A histidine on a helix of the target, an HTH TetR-type domain-containing protein from Coriobacteriia, stands between a patch of small side chains and a cluster of charged ones. A 94-residue minibinder is modelled against this site. All structures and outcomes described here come from prediction rather than experiment.

Target sequence: MDTRKARSRQAIENAFLGLLLERDYTKITVADILTRSGVGRATFYAQFKGKDDLLAVFVGSVCAHALTKDGSLESDPAVQVEHVLRNLWERRDGVRALVSGAGSRRFADCLRHAIVARAAQAVPEHPSGPAGQMNRSFLLHHIAATFVGMVQWWAWNDFSVAPSDLAADYLRAILPLFSE

Starting binder: SDDDDEEYSKQLSQYFQAKFDLEEILRALLKGEDPEDIKKKLEELKKSDNEDKKELAEVFLSGDGKKIRDYILKMMVPDPEKAEEIIEELEKKQ

Modelled complex:
Amino acid sequence: MDTRKARSRQAIENAFLGLLLERDYTKITVADILTRSGVGRATFYAQFKGKDDLLAVFVGSVCAHALTKDGSLESDPAVQVEHVLRNLWERRDGVRALVSGAGSRRFADCLRHAIVARAAQAVPEHPSGPAGQMNRSFLLHHIAATFVGMVQWWAWNDFSVAPSDLAADYLRAILPLFSE
Amino acid sequence: SDDDDEEYSKQLSQYFQAKFDLEEILRALLKGEDPEDIKKKLEELKKSDNEDKKELAEVFLSGDGKKIRDYILKMMVPDPEKAEEIIEELEKKQ
């Protein structure tokens, strides 16, 4: 029963990503998604308010926290950043379409908000190093803006850098803020 | 319009905050943290101005296994097999 709901959501996501290969985000309709996914209208609207909500759900799933084998949250920021980048890489044709099309602002806004929320949990309230002297809201947005810029650059460059190497470079730019 | 963009931005912020709070609650439950500490976290979320955090709290405070299962599956869309593993492990601890 509940597995059927998860499979319907997966079918909807797959249809969305497939449609991004064919047309710009702004030209995709819910009707297009229903036709491609085979999911009924009532089932779709039970889970999503529309395509912008679906985009947010997609971004949220990409930004899901890396888990250890026992289901605990991974504590290593390098593993966490790489996890998100691998999720994006696996869906790179759709991500490229989002970054390159008229939907690029919507995608960037979604990703920025997701990374702000993620960073708010990862960054202590009283961080060490220069970060401890920064306005917290600005610090979190700086981390997120840099992440979004990295993803945009990566897509523009055909995802040519391996996720682990890109994660390391991102952290070389960010982690010094937390070191005395 | 500008009002629509501002409302959309607010909805995004609330959604991601709650989604990632869910991850923290699941971690706490799976690690066997003190149930009273978890309940305190949920009660604080219930008082939030963030409607999505309130929904998360109400679902978990209800103790209703079906509501909890449905909520986790909703929030963990891209990895339904992992979501099922987490649900099964939580049900064993109940």

The binder's first helix lays Leu12 and Phe16 against this histidine, His113, while its fourth helix and the following loop reach the target's N-terminal region. Each design is built from and compared with the reference, the best binder so far. Replaced residues always belong to the binder, and their contact partners to the target.

## Design 1: positions 16 and 23

Tyrosine in place of Phe16 accompanies isoleucine in place of Glu23. Phe16 lies among target Ala56, Val59, Gly60, Cys110, His113 and Ala114, while Glu23 bonds to the His65 backbone and pairs with Arg118. The change is predicted to be neutral, and the reference stands. Tyr16 adds a hydrogen bond to the Ala56 backbone, whereas Ile23 only rests against His65, so gain and loss may cancel.

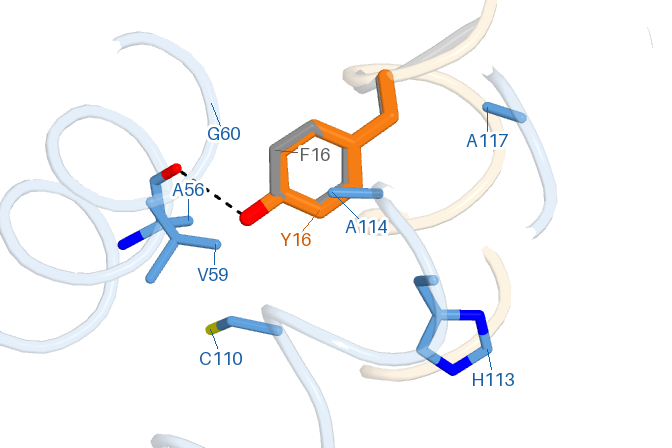
Tyrosine (orange) in place of Phe16 (gray), with target residues including Ala56, Gly60 and His113 in blue. Here and below, any dashes link polar atoms that lie close in one sampled model; the discussion ignores those that don't recur across predictions.

## Design 2: positions 16 and 20

Methionine in place of Phe16 comes with leucine in place of Phe20, which contacts target Cys63, Ala114, Ala117, Arg118 and Gln121. The predicted effect is negative. Met16 loses Val59, and Leu20 loses Cys63, Ala114 and a backbone hydrogen bond to Gln121, suggesting that aromatic rings cover this surface more fully.

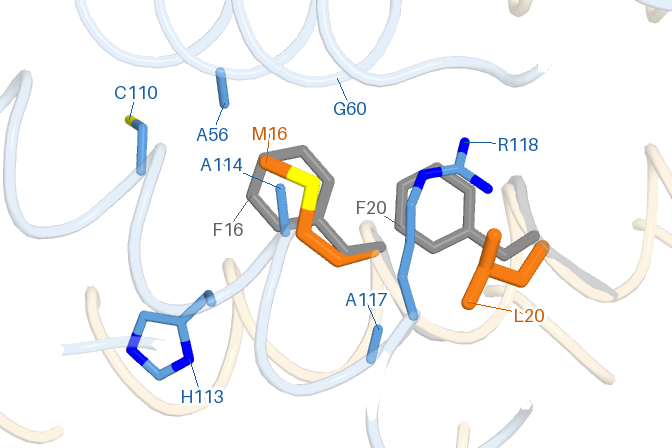
Methionine in place of Phe16 and leucine in place of Phe20, with target Ala56, His113, Ala117 and Arg118.

## Design 3: positions 16 and 69

Tyrosine in place of Phe16 returns, now with lysine in place of Arg69, a fourth-helix residue salt-bridged to target Asp2. The pair is predicted to be beneficial and enters the reference. Tyr16 keeps the ring's packing and bonds to the Ala56 backbone, while Lys69 scarcely reaches Asp2. The added hydroxyl is a plausible cause, although its effect is not isolated.

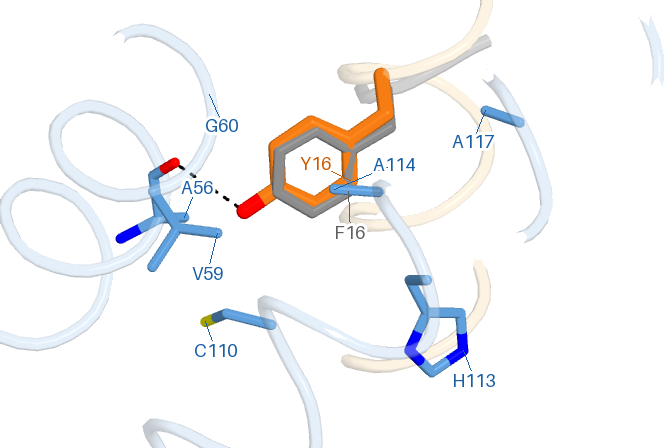
Tyrosine in place of Phe16, among target Ala56, Val59, Cys110 and His113.

## Design 4: positions 23 and 77

This design has glutamine in place of Glu23, the partner of target Arg118, and arginine in place of Val77, a loop residue lying against Arg9. It is strongly disfavored by the calculation. Gln23 retains the His65 backbone bond but loses the salt bridge, and Arg77 turns to Gln47 and Asp53. The lost charge pair or repulsion from Arg9 could be responsible.

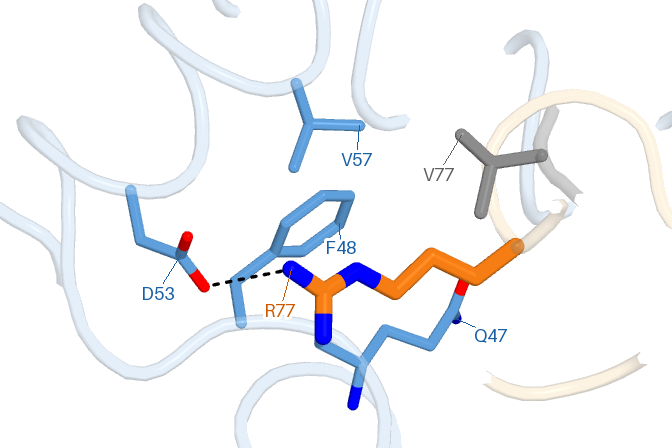
Arginine in place of Val77 near target Gln47, Asp53 and Val57, with the old binder laid onto the new pose.

## Design 5: positions 12 and 19

Glutamate in place of Leu12 is paired with arginine in place of Lys19. Leu12 sits against target Asp109, Cys110 and His113, and Lys19 against Gly60. The predicted effect is strongly negative, and the binder cannot be placed reliably. New contacts are therefore unknown, but burying a carboxylate beside Asp109 would probably be costly.

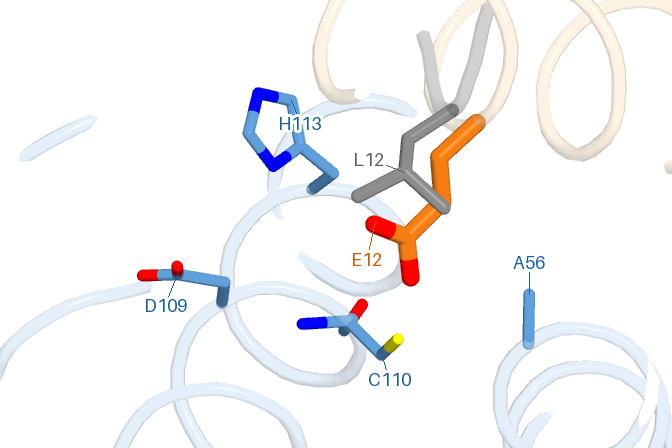
Glutamate in place of Leu12, laid onto the earlier pose beside target Asp109, Cys110 and His113.

## Design 6: positions 5 and 78

The replacements are asparagine in place of Asp5, which grazes target Arg106, and isoleucine in place of Pro78, which meets Glu13 and Ser61. They are predicted to be highly deleterious. No dependable arrangement of the complex emerges, so contacts cannot explain the result.

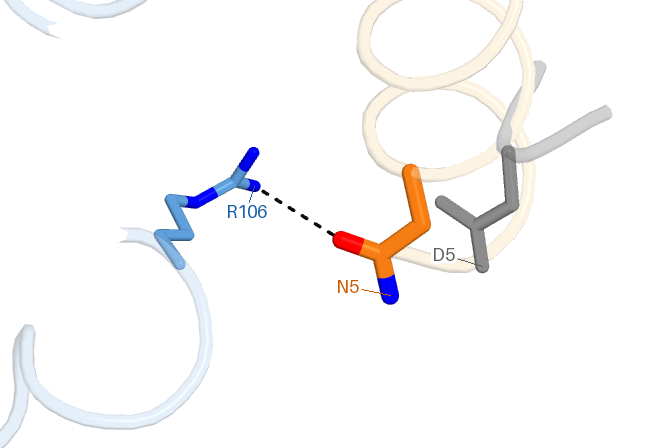
Asparagine in place of Asp5, with target Arg106.

## Design 7: positions 20 and 27

Glutamine in place of Phe20 exchanges the ring beside target Cys63 and Ala114, and leucine in place of Arg27 alters a contact with the loop residues Leu67, Gly71 and Leu73. The calculation disfavors the pair. Gln20 keeps only Ala117 and Arg118, and Leu27 meets Ser72 and Leu73. As with leucine at position 20, reduced coverage may contribute.

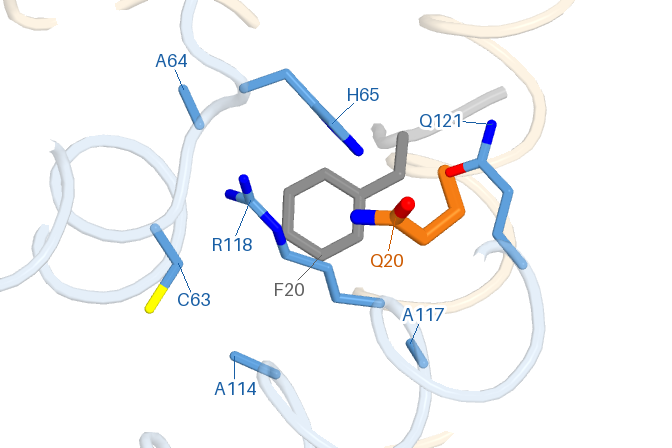
Glutamine in place of Phe20, with target Cys63, Ala114, Ala117 and Arg118.

## Design 8: positions 17 and 19

Aspartate in place of Gln17, at the fringe of target Ala117, joins phenylalanine in place of Lys19, over Gly60. The predicted effect is positive, and both are carried forward. Asp17 remains peripheral, while Phe19 spans Gly60 and Ala64. Such small residues leave room for a flat ring close to the target helix, which may outweigh the loss of binder Glu23's salt bridge.

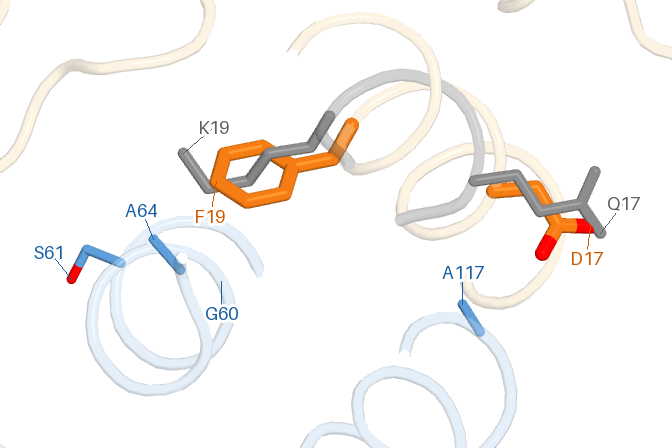
Phenylalanine in place of Lys19 and aspartate in place of Gln17, with target Gly60, Ala64 and Ala117.

## Design 9: positions 19 and 93

Valine in place of Phe19, the ring over target Gly60 and Ala64, comes with glutamine in place of Lys93, which only brushes Lys69. The design is predicted to be strongly deleterious. Neither new residue holds a stable contact. Valine is probably too short to reach the surface that the ring covers.

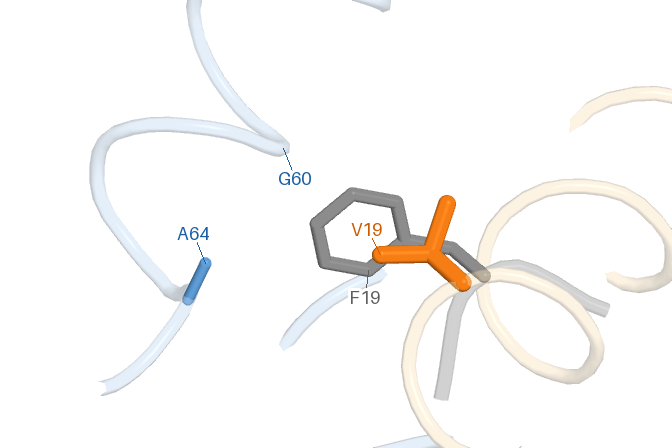
Valine in place of Phe19, with target Gly60 and Ala64.

## Design 10: positions 9 and 78

Glutamine in place of Ser9 is combined with glycine in place of Pro78. Ser9 hydrogen-bonds to target His113, and Pro78 now rests on Val57 and Ser61. This design is favored by the calculation and becomes the reference. Gln9 bonds to Asp109, Arg112 and His113, while Gly78 makes only glancing contacts. The longer polar side chain may suit this charged edge, though a more flexible loop could also help.

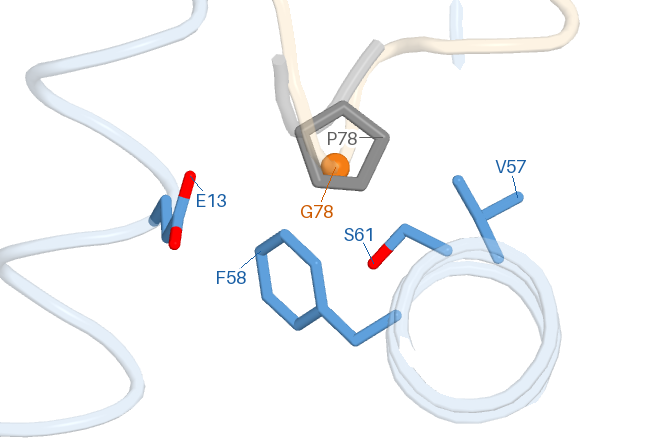
Glycine in place of Pro78, near target Glu13, Val57 and Ser61.

## Design 11: positions 16 and 17

Here the binder has phenylalanine in place of Tyr16, which bonds to the target's Ala56 backbone, and arginine in place of Asp17, which skims Ala117. The predicted effect is negative. Phe16 regains Val59 but lacks the hydrogen bond, and Arg17 stays marginal. This again suggests a useful hydroxyl, although the charge reversal at position 17 may share the blame.

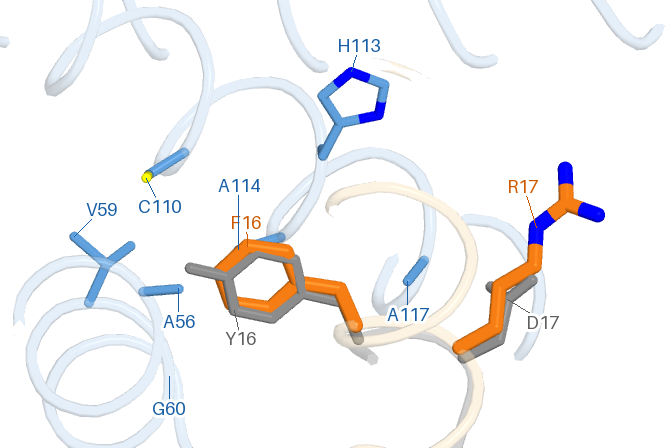
Phenylalanine in place of Tyr16 and arginine in place of Asp17, with target Ala56, His113 and Ala117.

## Design 12: positions 12 and 79

Glutamine in place of Leu12, which lies on target Asp109, Cys110 and His113, accompanies phenylalanine in place of Asp79, a loop residue without a steady partner. The calculation strongly disfavors them. Gln12 retains only His113, and nearby binder Asp5 and Tyr8 lose contacts, although Phe79 finds Ser61, Val62 and Asn87. Together with the glutamate result, this suggests that position 12 needs a hydrophobic side chain.

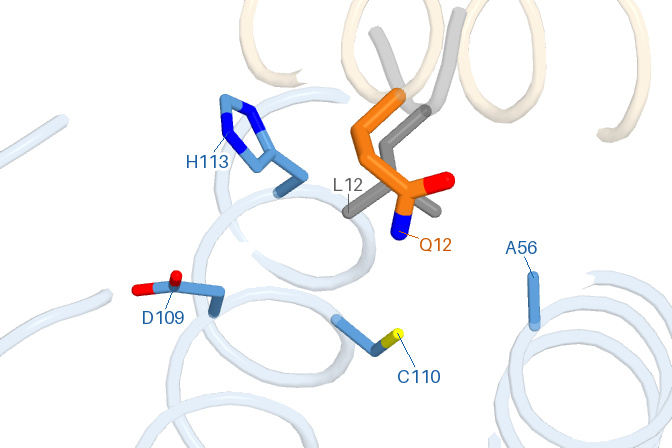
Glutamine in place of Leu12, with target Asp109, Cys110 and His113.

## Design 13: positions 19 and 87

Lysine in place of Phe19 restores the original residue opposite target Gly60, and threonine in place of Ile87 changes a fifth-helix contact with Met1. The predicted effect is negative and large. Lys19 now meets Trp89 and Glu90, while Thr87 has no lasting contact. These different partners hint that the binder sits differently without the ring.

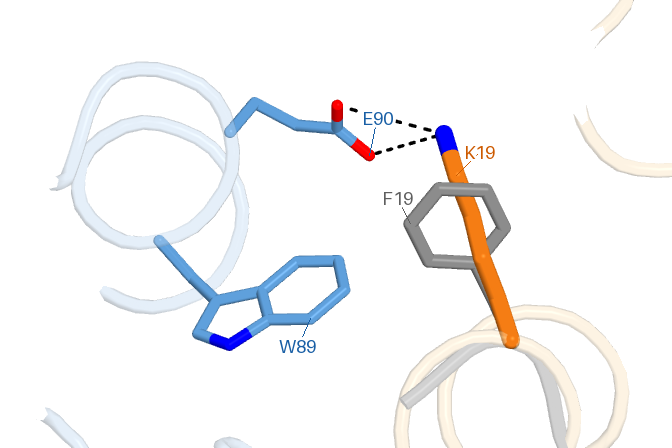
Lysine in place of Phe19 near target Trp89 and Glu90, with the old binder laid onto the new pose.

## Design 14: positions 13 and 89

Alanine in place of Ser13, which hardly meets target His113, is tried with histidine in place of Glu89, which lies against Lys69. The combination is predicted to be deleterious. Ala13 stays marginal, His89 leaves Lys69, and binder Arg27, Leu30 and Ile86 lose contacts with the same target loop. An acidic residue near Lys69 may help hold that loop.

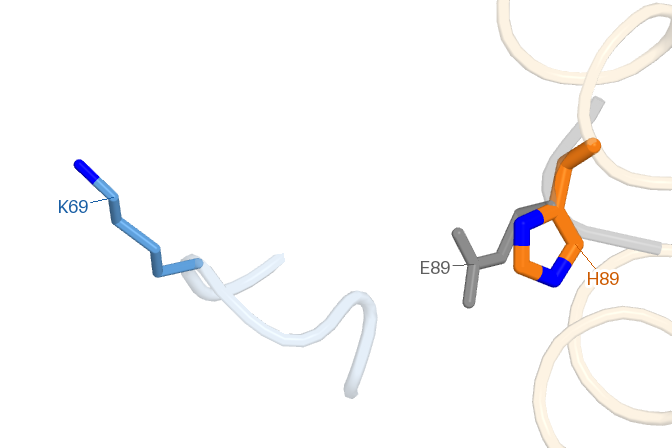
Histidine in place of Glu89, with target Lys69.

## Design 15: positions 8 and 27

Arginine in place of Tyr8 comes with valine in place of Arg27. Tyr8 touches target Asp52 and Arg106, and Arg27 runs along Leu67, Gly71 and Leu73. The design is disfavored by the calculation. Arg8 keeps only Asp52, and Val27 only Leu73. Repulsion from Arg106 and shorter reach at position 27 are both plausible causes.

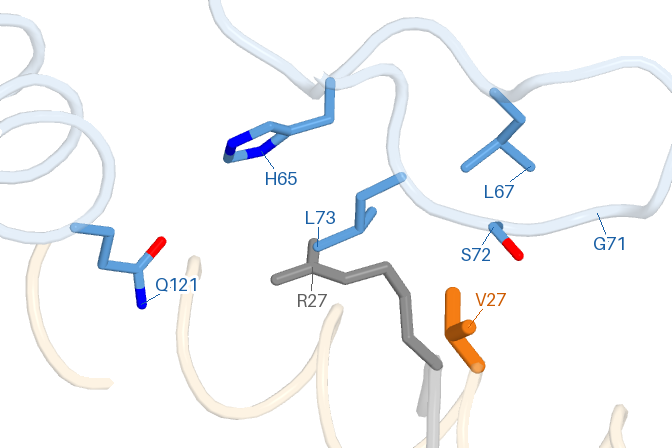
Valine in place of Arg27, with target Leu67, Gly71 and Leu73.

## Design 16: positions 21 and 70

Asparagine in place of Asp21, which hydrogen-bonds to target Gln121, joins leucine in place of Asp70, now salt-bridged to Lys5. The pair is predicted to be neutral and is not retained. Asn21 only grazes Gln121 and Leu70 has no steady partner, so these polar links seem to contribute little.

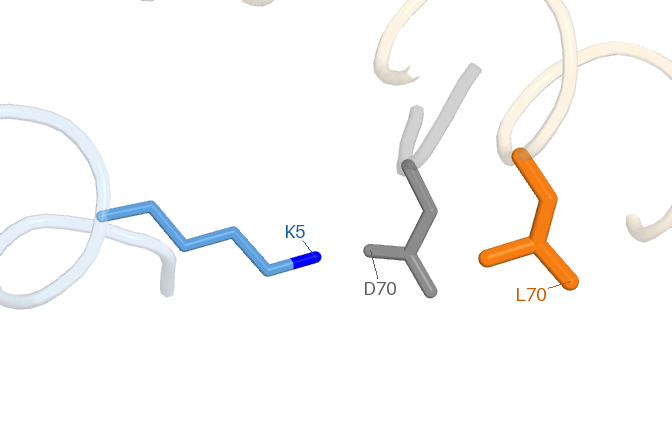
Leucine in place of Asp70, with target Lys5.

## What the target favors

Design 10 is the best overall, with a confidently modelled interface and a large predicted improvement over the start. It carries the replacements Gln9, Tyr16, Asp17, Phe19, Lys69 and Gly78.

Final binder: SDDDDEEYQKQLSQYYDAFFDLEEILRALLKGEDPEDIKKKLEELKKSDNEDKKELAEVFLSGDGKKIKDYILKMMVGDPEKAEEIIEELEKKQ

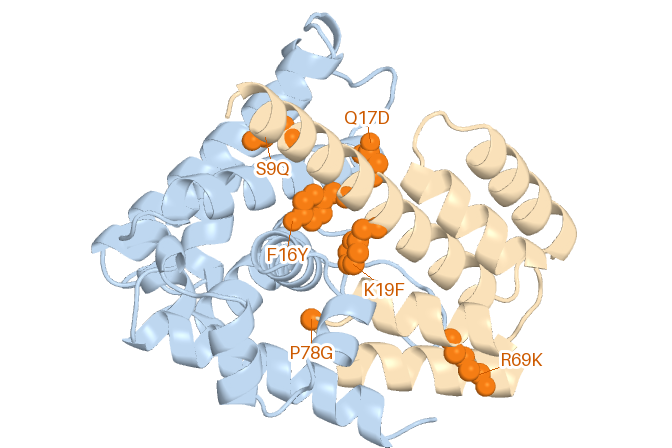
The final complex, with the target pale blue, the binder pale orange and side chains that differ from the start as orange spheres.

Because replacements come in pairs, preferences at single positions remain inferences. The predictions favor an interface carried by the binder's first helix: leucine at 12 against target Cys110 and His113, tyrosine at 16 bonding to the Ala56 backbone, and aromatic rings at 19 and 20 over the target's small helical residues. Around this core, they favor glutamine at 9 for hydrogen bonding, the long arginine at 27 along the target loop, and retention of binder Tyr8, Val77 and Glu89. The polar contacts of positions 21 and 70 appear dispensable, as does the salt bridge from position 23.

The predictions argue against polar residues at 12, short or basic ones at 19 and non-aromatic ones at 20. They also counsel caution with like charges beside target Arg9, Arg106 and Asp109, and with gaining peripheral contacts at the expense of the hydrophobic core.